The binder, a nanobody, covered a surface of a DUF3368 domain-containing protein from Bacteroidota that combined an acidic stretch of helix, neighbouring loops and the exposed edge of a strand. All structures and outcomes here are model-based predictions, untested by experiment.

Target sequence: MIIVSDTSVITNLYQIGQLDILEELFSEIVIPQGVYEELEKLPEQKMQIDAINWITIRKIKDEARYFQLRKTLDRGESESIVLAIELRADALLIDEKKGRKIARESGVEVPGLLGVLWKQKLKA

Starting nanobody sequence: QVQLVESGGGLVQAGGSLRLSCAASGFTISNNYLHWYRQAPGKEREWVAAISADGRRKHYADSVKGRFTISRDNAKNTVYLQMNSLKPEDTAVYYCNVIIRRPGKVGEDYWGQGTQVTVSA

Folding the sequences together gives this model.
């Protein structure tokens, strides 16, 4: 099971103290290198992410697709969509409306953040 | 040199049991998620199970829940898959997998060569 995540999903769950829900639901989470570079800009967040053994960093290969997406999306969103396509990910965790639409048009499963939290509630 | 070596496969009748082992060398498994995958003839490789570094979280594909148990022994640098109530559709080559992570670095993906499991009717 391969799950890719964008920056805002990780930051939002980190800020409400609920980041561990991702491991409970999905085992390991994959982030693109650009997402990690955004996360590391905050020293406290960097220290937390570096200590997490179920978050792994991967690098995209398809730069042409990345540059096309960059015309309308930021780096983290663009890398996350490219990586999800390359890995044939089971889901992409991404919050931004335009990014979610483009990911779905590329055949990528895009669950909602509220849907993720609701699934955790049902498992309890 | 990082290496994963699966063993314990074989021929078994439906309803039988097998225990697979994945012996790791060149790294310690204590800080890594470990996975089992399988690939049946003519099919794509599918995920089977995962276990957290400390062994407290275990995840299973729906097709094997209640029949398969993943476990680990970090002192022996080994991961196991206990397979009970085997069915003919469990026939596949079973692979061990790890993504070796270092903080702040791109993870490195490693696979074993696999062990054959054949379940006869």
């Amino acid at each position: 099971m391969i799950i890719v995540s964008d920056t805002s999903v990780i930051t939002n769950l980190y800020q409400i103290g609920q980041l561990d829900i991702l491991e409970e639901l999905f085992s390991e989470i994959v982030i693109p290198q650009g997402v990690y570079e955004e996360l590391e800009k905050l020293p406290e967040q960097k220290m937390q992410i570096d200590a997490i053994n179920w978050i792994t960093i991967r690098k995209i290969k398809d730069e042409a697709r990345y540059f096309q997406l960059r015309k309308t999306l930021d780096r983290g969103e663009s890398e996350s969509i490219v990586l999800a396509i390359e890995l044939r990910a089971d889901a992409l965790l991404i919050d931004e409306k335009k990014g979610r639409k483009i990911a779905r048009e590329s055949g990528v499963e895009v669950p909602g953040l509220l849907g993720v939290l609701w699934k955790q509630k049902l498992k309890a | 040199q990082v290496q994963l070596v699966e063993s314990g496969g074989g021929l078994v009748q439906a309803g039988g049991s097998l225990r697979l082992s994945c012996a790791a060398s060149g790294f310690t498994i204590s800080n890594n998620y470990l996975h089992w995958y399988r690939q049946a003839p003519g099919k794509e490789r599918e995920w089977v199970a995962a276990i957290s570094a400390d062994g407290r979280r275990k995840h299973y594909a729906d097709s094997v829940k209640g029949r398969f148990t993943i476990s680990r022994d970090n002192a022996k640098n080994t991961v196991y898959l206990q397979m009970n109530s085997l069915k003919p559709e469990d026939t596949a080559v079973y692979y061990c997998n790890v993504i070796i992570r270092r903080p702040g670095k791109v993870g490195e993906d490693y696979w074993g060569q696999g062990t054959q499991v054949t379940v006869s009717a």

Residues are numbered sequentially along each chain, without an antibody numbering scheme. At the start, the binder's CDR1 and CDR2 faced target E23, E24, S27 and E28, while CDR3 ran along target I55 to R58. Each mutant was built on the current lead, the best design up to that point. All substitutions were in the binder.

## Mutant 1: R101K and V106E

Relative to the starting design, R101K with V106E, both in CDR3, was predicted to make a better binder. Lysine kept arginine's hydrogen bonds to the backbone of target I52 and I55, and exchanged the one to D50 for one to I49. Valine had rested against target I57 and R58; glutamate lay along R58 and K59 and hydrogen-bonded to the K59 backbone. An acid plausibly suited those basic neighbours, although neither substitution was tried alone. Both were carried forward in the new lead.

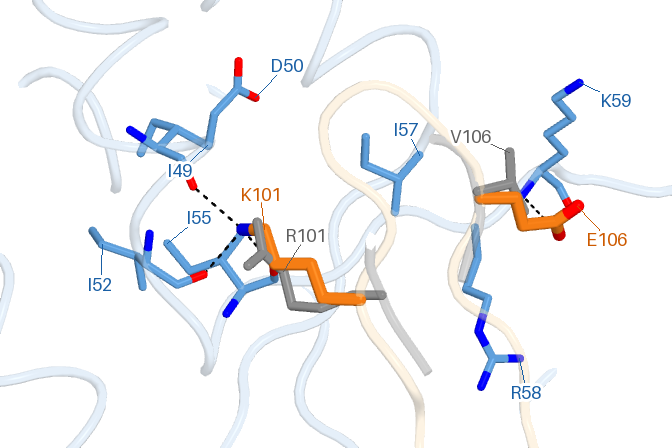
R101K and V106E near target I49, D50, I52, I55, R58 and K59, with old side chains gray, new ones orange and target residues blue. Each close-up shows one of several predicted models, with close polar atoms joined by dashes; a bond that most other predictions lack is treated as absent in the text.

## Mutant 2: Y33R and E106I

Predicted binding by the Y33R/E106I mutant trailed far behind that of the current lead, and no reliable bound arrangement emerged. In CDR1, Y33 had hydrogen-bonded to target E23 and nestled against E23, S27, E28 and W54. Arginine offered a complementary charge but no ring to fill that site, while isoleucine removed the acid beside target R58 and K59.

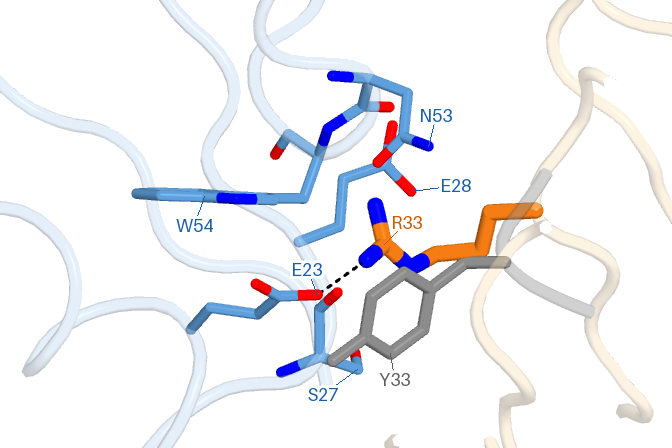
Y33R beside target E23, S27, E28 and W54.

## Mutant 3: Y33H and R57S

For Y33H with R57S, the prediction was that binding went down. Histidine preserved tyrosine's contacts and added a hydrogen bond to the backbone of target S27. In CDR2, however, serine only grazed target E23 and E24, where arginine had lain against both and formed a salt bridge with E23. That lost charge pair was the likelier cause.

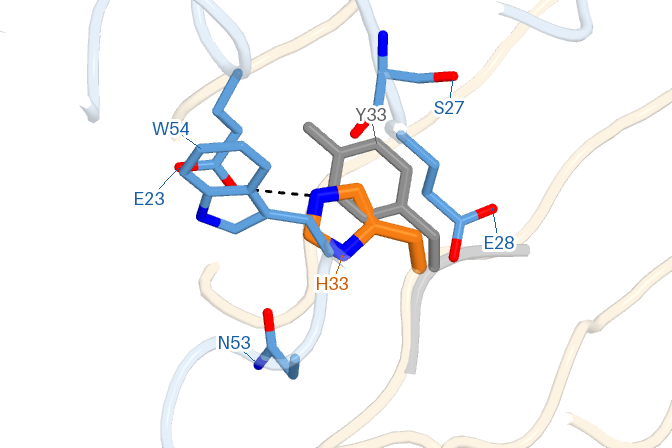
Y33H among target E23, S27, E28 and W54.

## Mutant 4: A50I and D109S

The A50I/D109S mutant's affinity was estimated to be far lower than the current lead's, and its placement on the target was uncertain. In CDR2, A50 had only brushed target S27, so isoleucine brought nonpolar bulk toward a polar patch. In CDR3, serine could not replace the salt bridge from D109 to target R58. Either change might have been responsible.

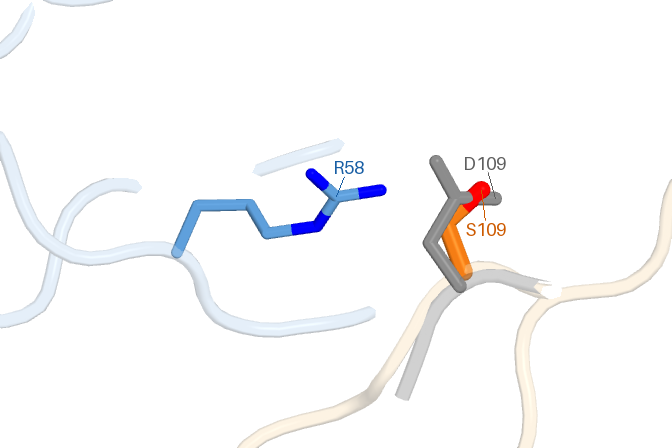
D109S near target R58, with the mutant laid onto the earlier design's pose.

## Mutant 5: I99S and K101M

With I99S and K101M in CDR3, modelled binding deteriorated sharply, leaving no dependable complex. I99 had leaned on target T56, a contact that the smaller serine would struggle to keep. Methionine resembled lysine in length but lacked the amino group that had donated hydrogen bonds to the backbone of target I49, I52 and I55.

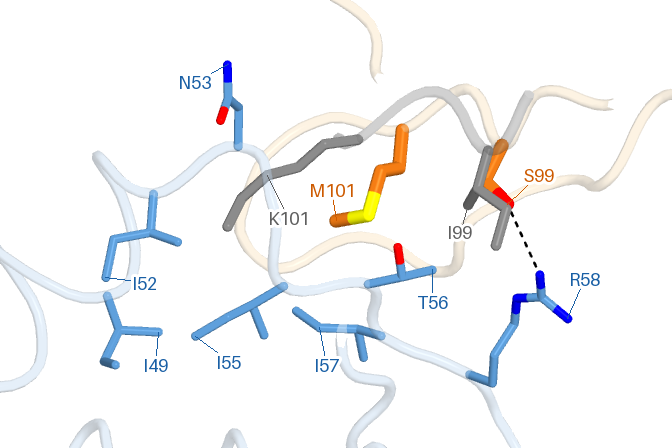
I99S and K101M near target I49, I52, I55 and T56.

## Mutant 6: Y33T and R57S

Y33T with R57S was evaluated for its effect on binding, and the computed verdict was unfavorable. Threonine touched target S27 and E28 and hydrogen-bonded to the S27 backbone, but gave up tyrosine's contacts with E23 and W54. Serine reached the backbone of target E23 and E24, yet the salt bridge was gone, and binder D54 now sat near the like-charged target E23. The new hydrogen bonds apparently did not make up for these losses.

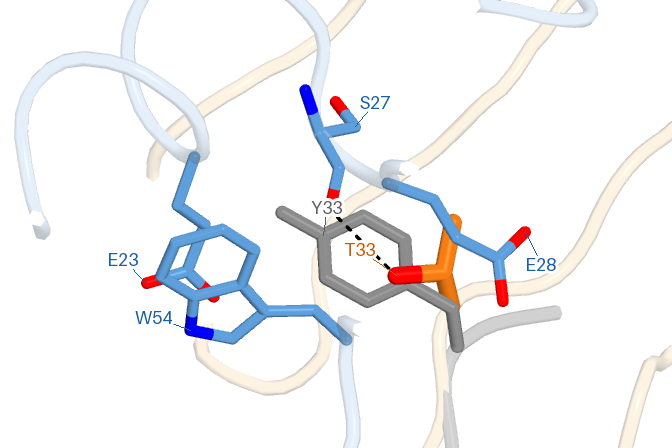
Y33T facing target E23, S27, E28 and W54.

## Mutant 7: R57W and G107R

R57W with G107R was expected to make a much poorer binder than the current lead, and the model could not settle on a binding mode. Tryptophan removed the positive charge facing target E23. In CDR3, G107 had paired backbone to backbone with target I57; a long side chain there may have disturbed the pairing or been repelled by nearby target R58.

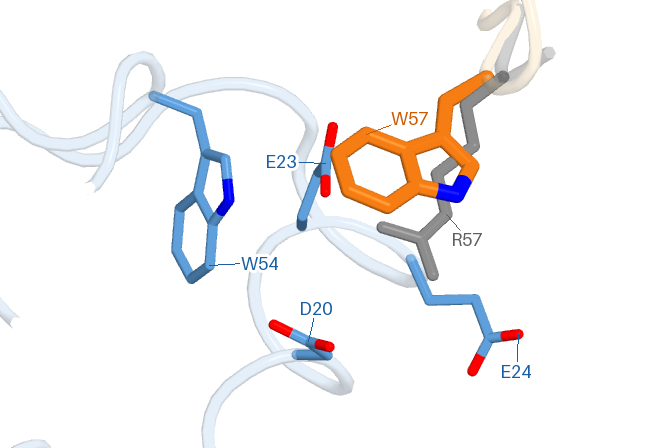
R57W near target D20, E23, E24 and W54, with the mutant laid onto the earlier design's pose.

## Mutant 8: Y33R and K101E

Computed binding by the Y33R/K101E mutant fell far short of the current lead's, with no trustworthy docking. The ring against target W54 was again removed. Glutamate also put a negative charge where lysine had donated hydrogen bonds to the target's backbone carbonyls, which are themselves partly negative and would be expected to repel it.

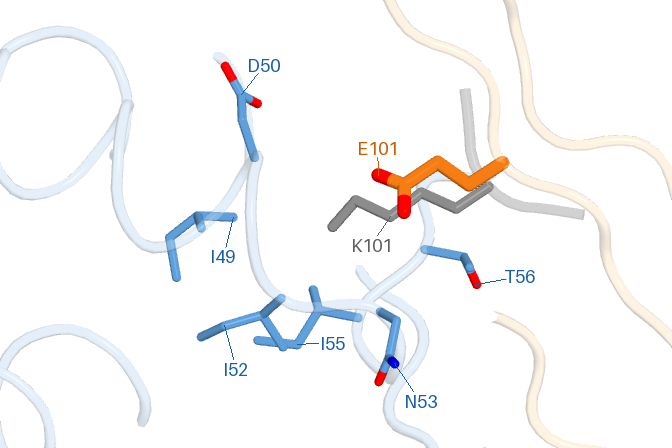
K101E near target I49, D50, I52 and I55, with the mutant laid onto the earlier design's pose.

## Mutant 9: R57V and G104L

The forecast for R57V with G104L was that binding dropped steeply. Valine still touched target E23 but could not form a salt bridge. In CDR3, glycine had only skimmed target Y36, D50 and I57, whereas leucine pressed against Y36. The loss was larger than in either R57S mutant, hinting that the loop also depended on glycine's flexibility or small size.

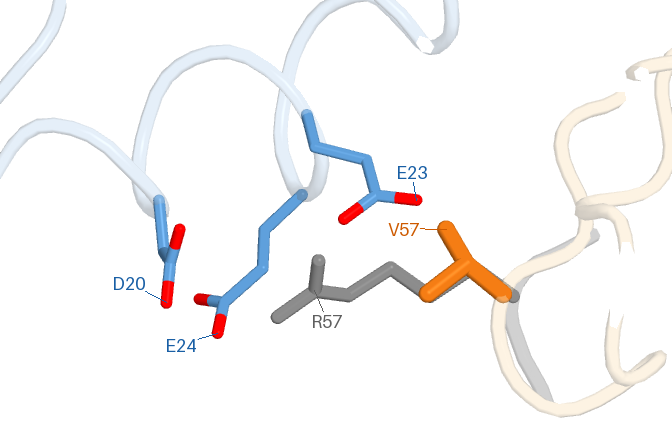
R57V opposite target D20, E23 and E24.

## Mutant 10: H59R and E106H

Estimated affinity for the H59R/E106H mutant lay well below the current lead's, and its bound orientation was unresolved. In CDR2, H59 had rested on target S27 and hydrogen-bonded to the backbone of E23 and E24, a fit that flexible arginine may not have reproduced. Histidine at 106 meanwhile removed the negative charge beside target R58 and K59.

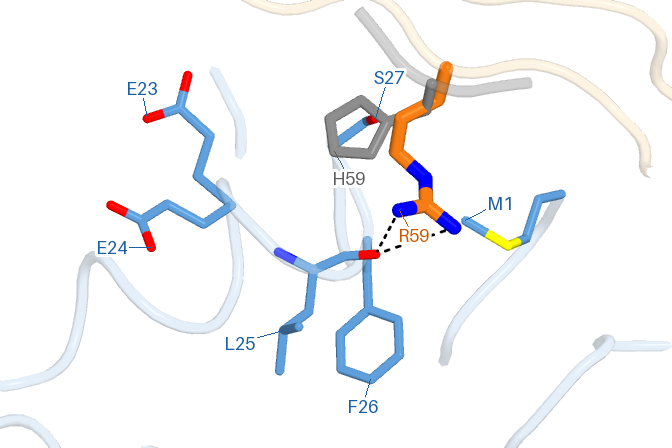
H59R near target E23, E24, F26 and S27.

## Mutant 11: Y33N and H59V

Under Y33N and H59V, predicted binding weakened greatly. Asparagine hydrogen-bonded to the backbone of target S27 but lost tyrosine's broad contact with E23, S27, E28 and W54. Valine, unable to hydrogen-bond through its side chain, scarcely reached target E23, E24 and L25. Removing both rings probably left this patch poorly covered.

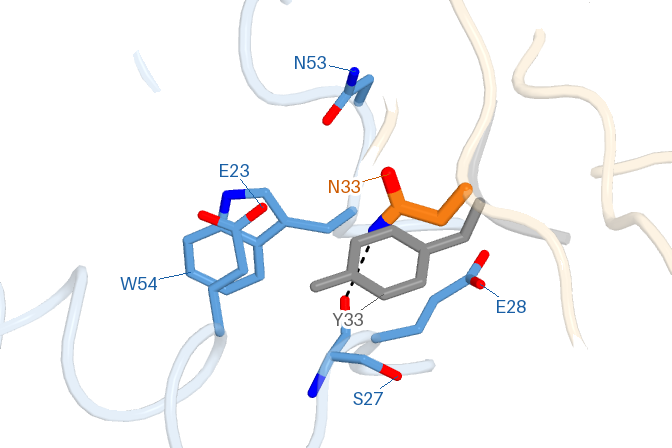
Y33N alongside target E23, S27, E28 and W54.

## Mutant 12: Y33V and H35F

The model judged Y33V with H35F, both in CDR1, strongly unfavorable for binding and found no convincing complex. Y33 had hydrogen-bonded to target E23, and H35 to target E28. Neither replacement side chain could do so, which may have left those acids covered but without partners.

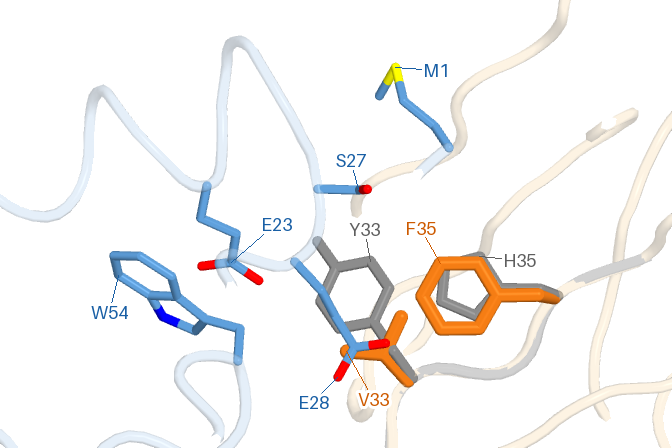
Y33V and H35F near target E23, S27, E28 and W54, with the mutant laid onto the earlier design's pose.

## Mutant 13: I99Y and K105M

I99Y with K105M, both in CDR3, was predicted to give a far weaker binder than the current lead, one that could not be placed with assurance. Tyrosine may have been too large for isoleucine's place against target T56. K105 had made only glancing contact with target I57, so the contacts said little about methionine's role.

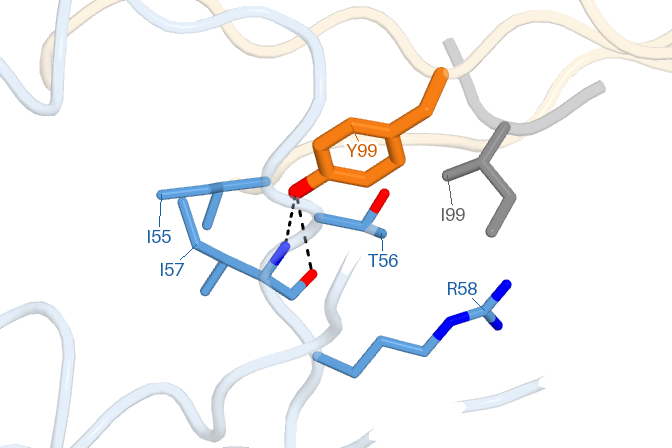
I99Y beside target I55, T56, I57 and R58.

## Mutant 14: A50R and H59Y

Predicted binding by the A50R/H59Y mutant surpassed that of the current lead. Where alanine had hardly reached target S27, arginine hydrogen-bonded to it and formed a salt bridge with E28. Tyrosine kept histidine's contact with target S27 and its hydrogen bond to the E23 backbone, though not the one to E24. Binder K101 also gained a salt bridge with E28, while framework contacts with target M1 disappeared. Better charge pairing around E28 was a plausible explanation, although neither substitution was isolated. Both were kept in the new lead.

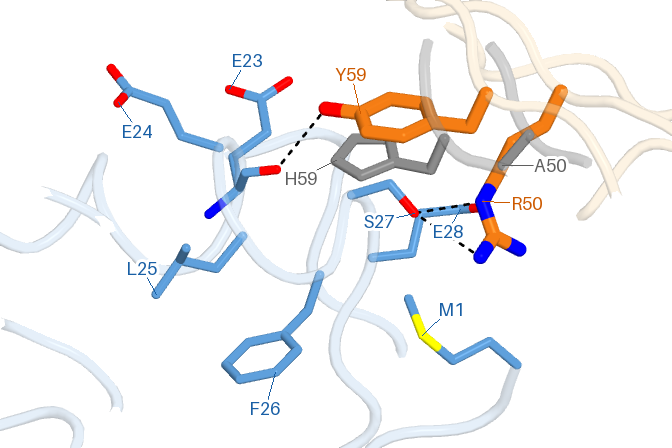
A50R and H59Y facing target E23, E24, S27 and E28.

## Mutant 15: P103A and G104N

For P103A with G104N in CDR3, computed binding was sharply down. Alanine lost proline's contact with target D50. Asparagine, unlike glycine, hydrogen-bonded to target Y36 and K46, but binder K101 lost its salt bridge with target E28. Replacing proline and glycine may have reshaped the loop at a cost exceeding the value of the new bonds.

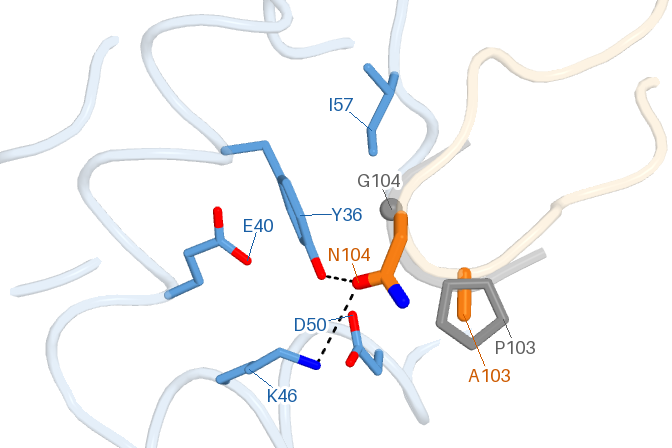
P103A and G104N near target Y36, K46 and D50.

## Mutant 16: R50G and G104S

The R50G/G104S mutant's affinity was estimated to be much lower than the current lead's. Glycine at 50 gave up arginine's bonds to target S27 and E28, and binder K101 also lost its salt bridge with E28. Serine at 104 gained hydrogen bonds to target Y36, K46 and D50, but once again new contacts from this position accompanied a worse outcome.

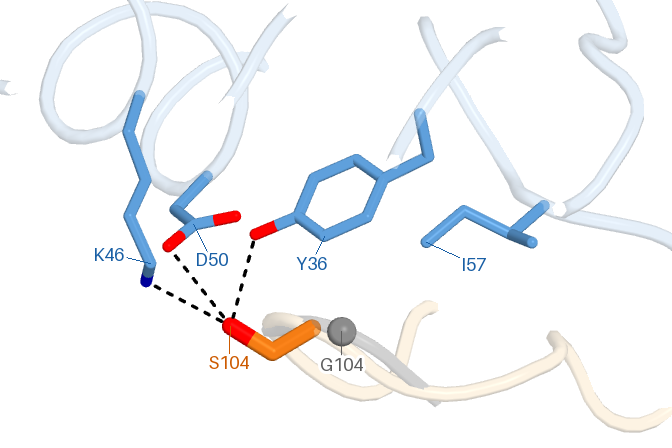
G104S among target Y36, K46, D50 and I57.

## Mutant 17: R57L and I99L

With R57L and I99L, modelled binding declined against the current lead. Leucine at 57 touched target E23 but forfeited arginine's salt bridges with E23 and E24. Leucine at 99 sat more snugly against target T56 and R58 than isoleucine had, while binder K101 lost its salt bridge with target E28. The added nonpolar contact seemingly could not offset the missing charge pairs.

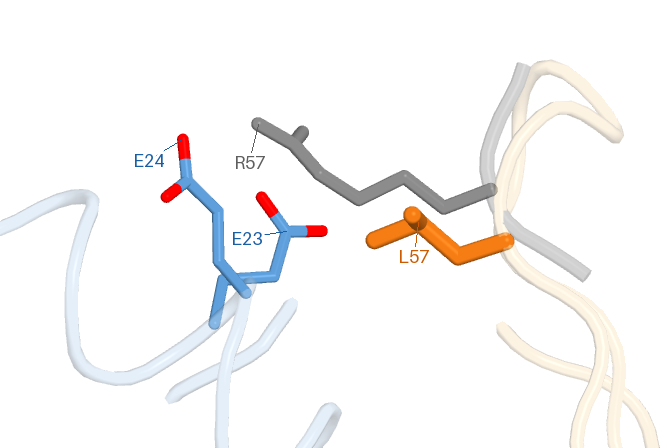
R57L next to target E23 and E24.

Mutant 14 was the best design overall, carrying A50R, H59Y, R101K and V106E. It was predicted to bind far better than the starting nanobody, and its interface was modelled with confidence.

Final sequence: QVQLVESGGGLVQAGGSLRLSCAASGFTISNNYLHWYRQAPGKEREWVARISADGRRKYYADSVKGRFTISRDNAKNTVYLQMNSLKPEDTAVYYCNVIIKRPGKEGEDYWGQGTQVTVSA

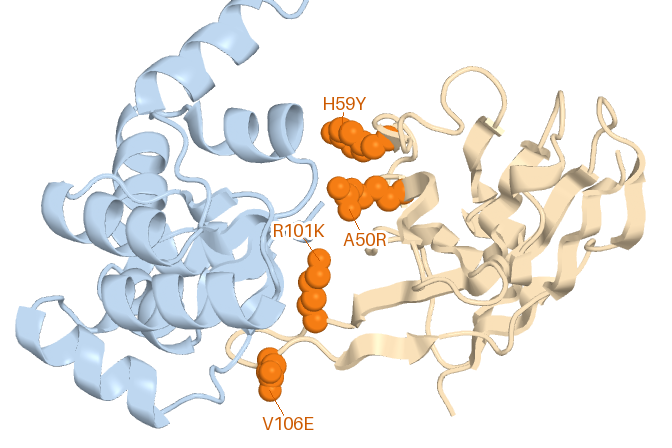
The whole final complex, with the target pale blue, the binder pale orange and side chains that differ from the start as orange spheres.

Because substitutions came in pairs, preferences at single positions remain inferences. The predictions favored a binder that matched the target's charges: R57 against target E23 and E24, R50 and K101 against target E28, and the acidic E106 and D109 beside target R58 and K59. They also favored rings with hydrogen-bond donors across the acidic patch, namely Y33 against target E23 and W54, H35 at target E28, and Y59 over target S27.

In CDR3, the favored design kept I99 near target T56, P103 against target D50, glycine at 104, and G107 paired with the backbone of target I57. The predictions argued against removing the charged partners, putting small or nonpolar side chains in place of the polar rings, and replacing the CDR3 glycines, even when doing so added contacts.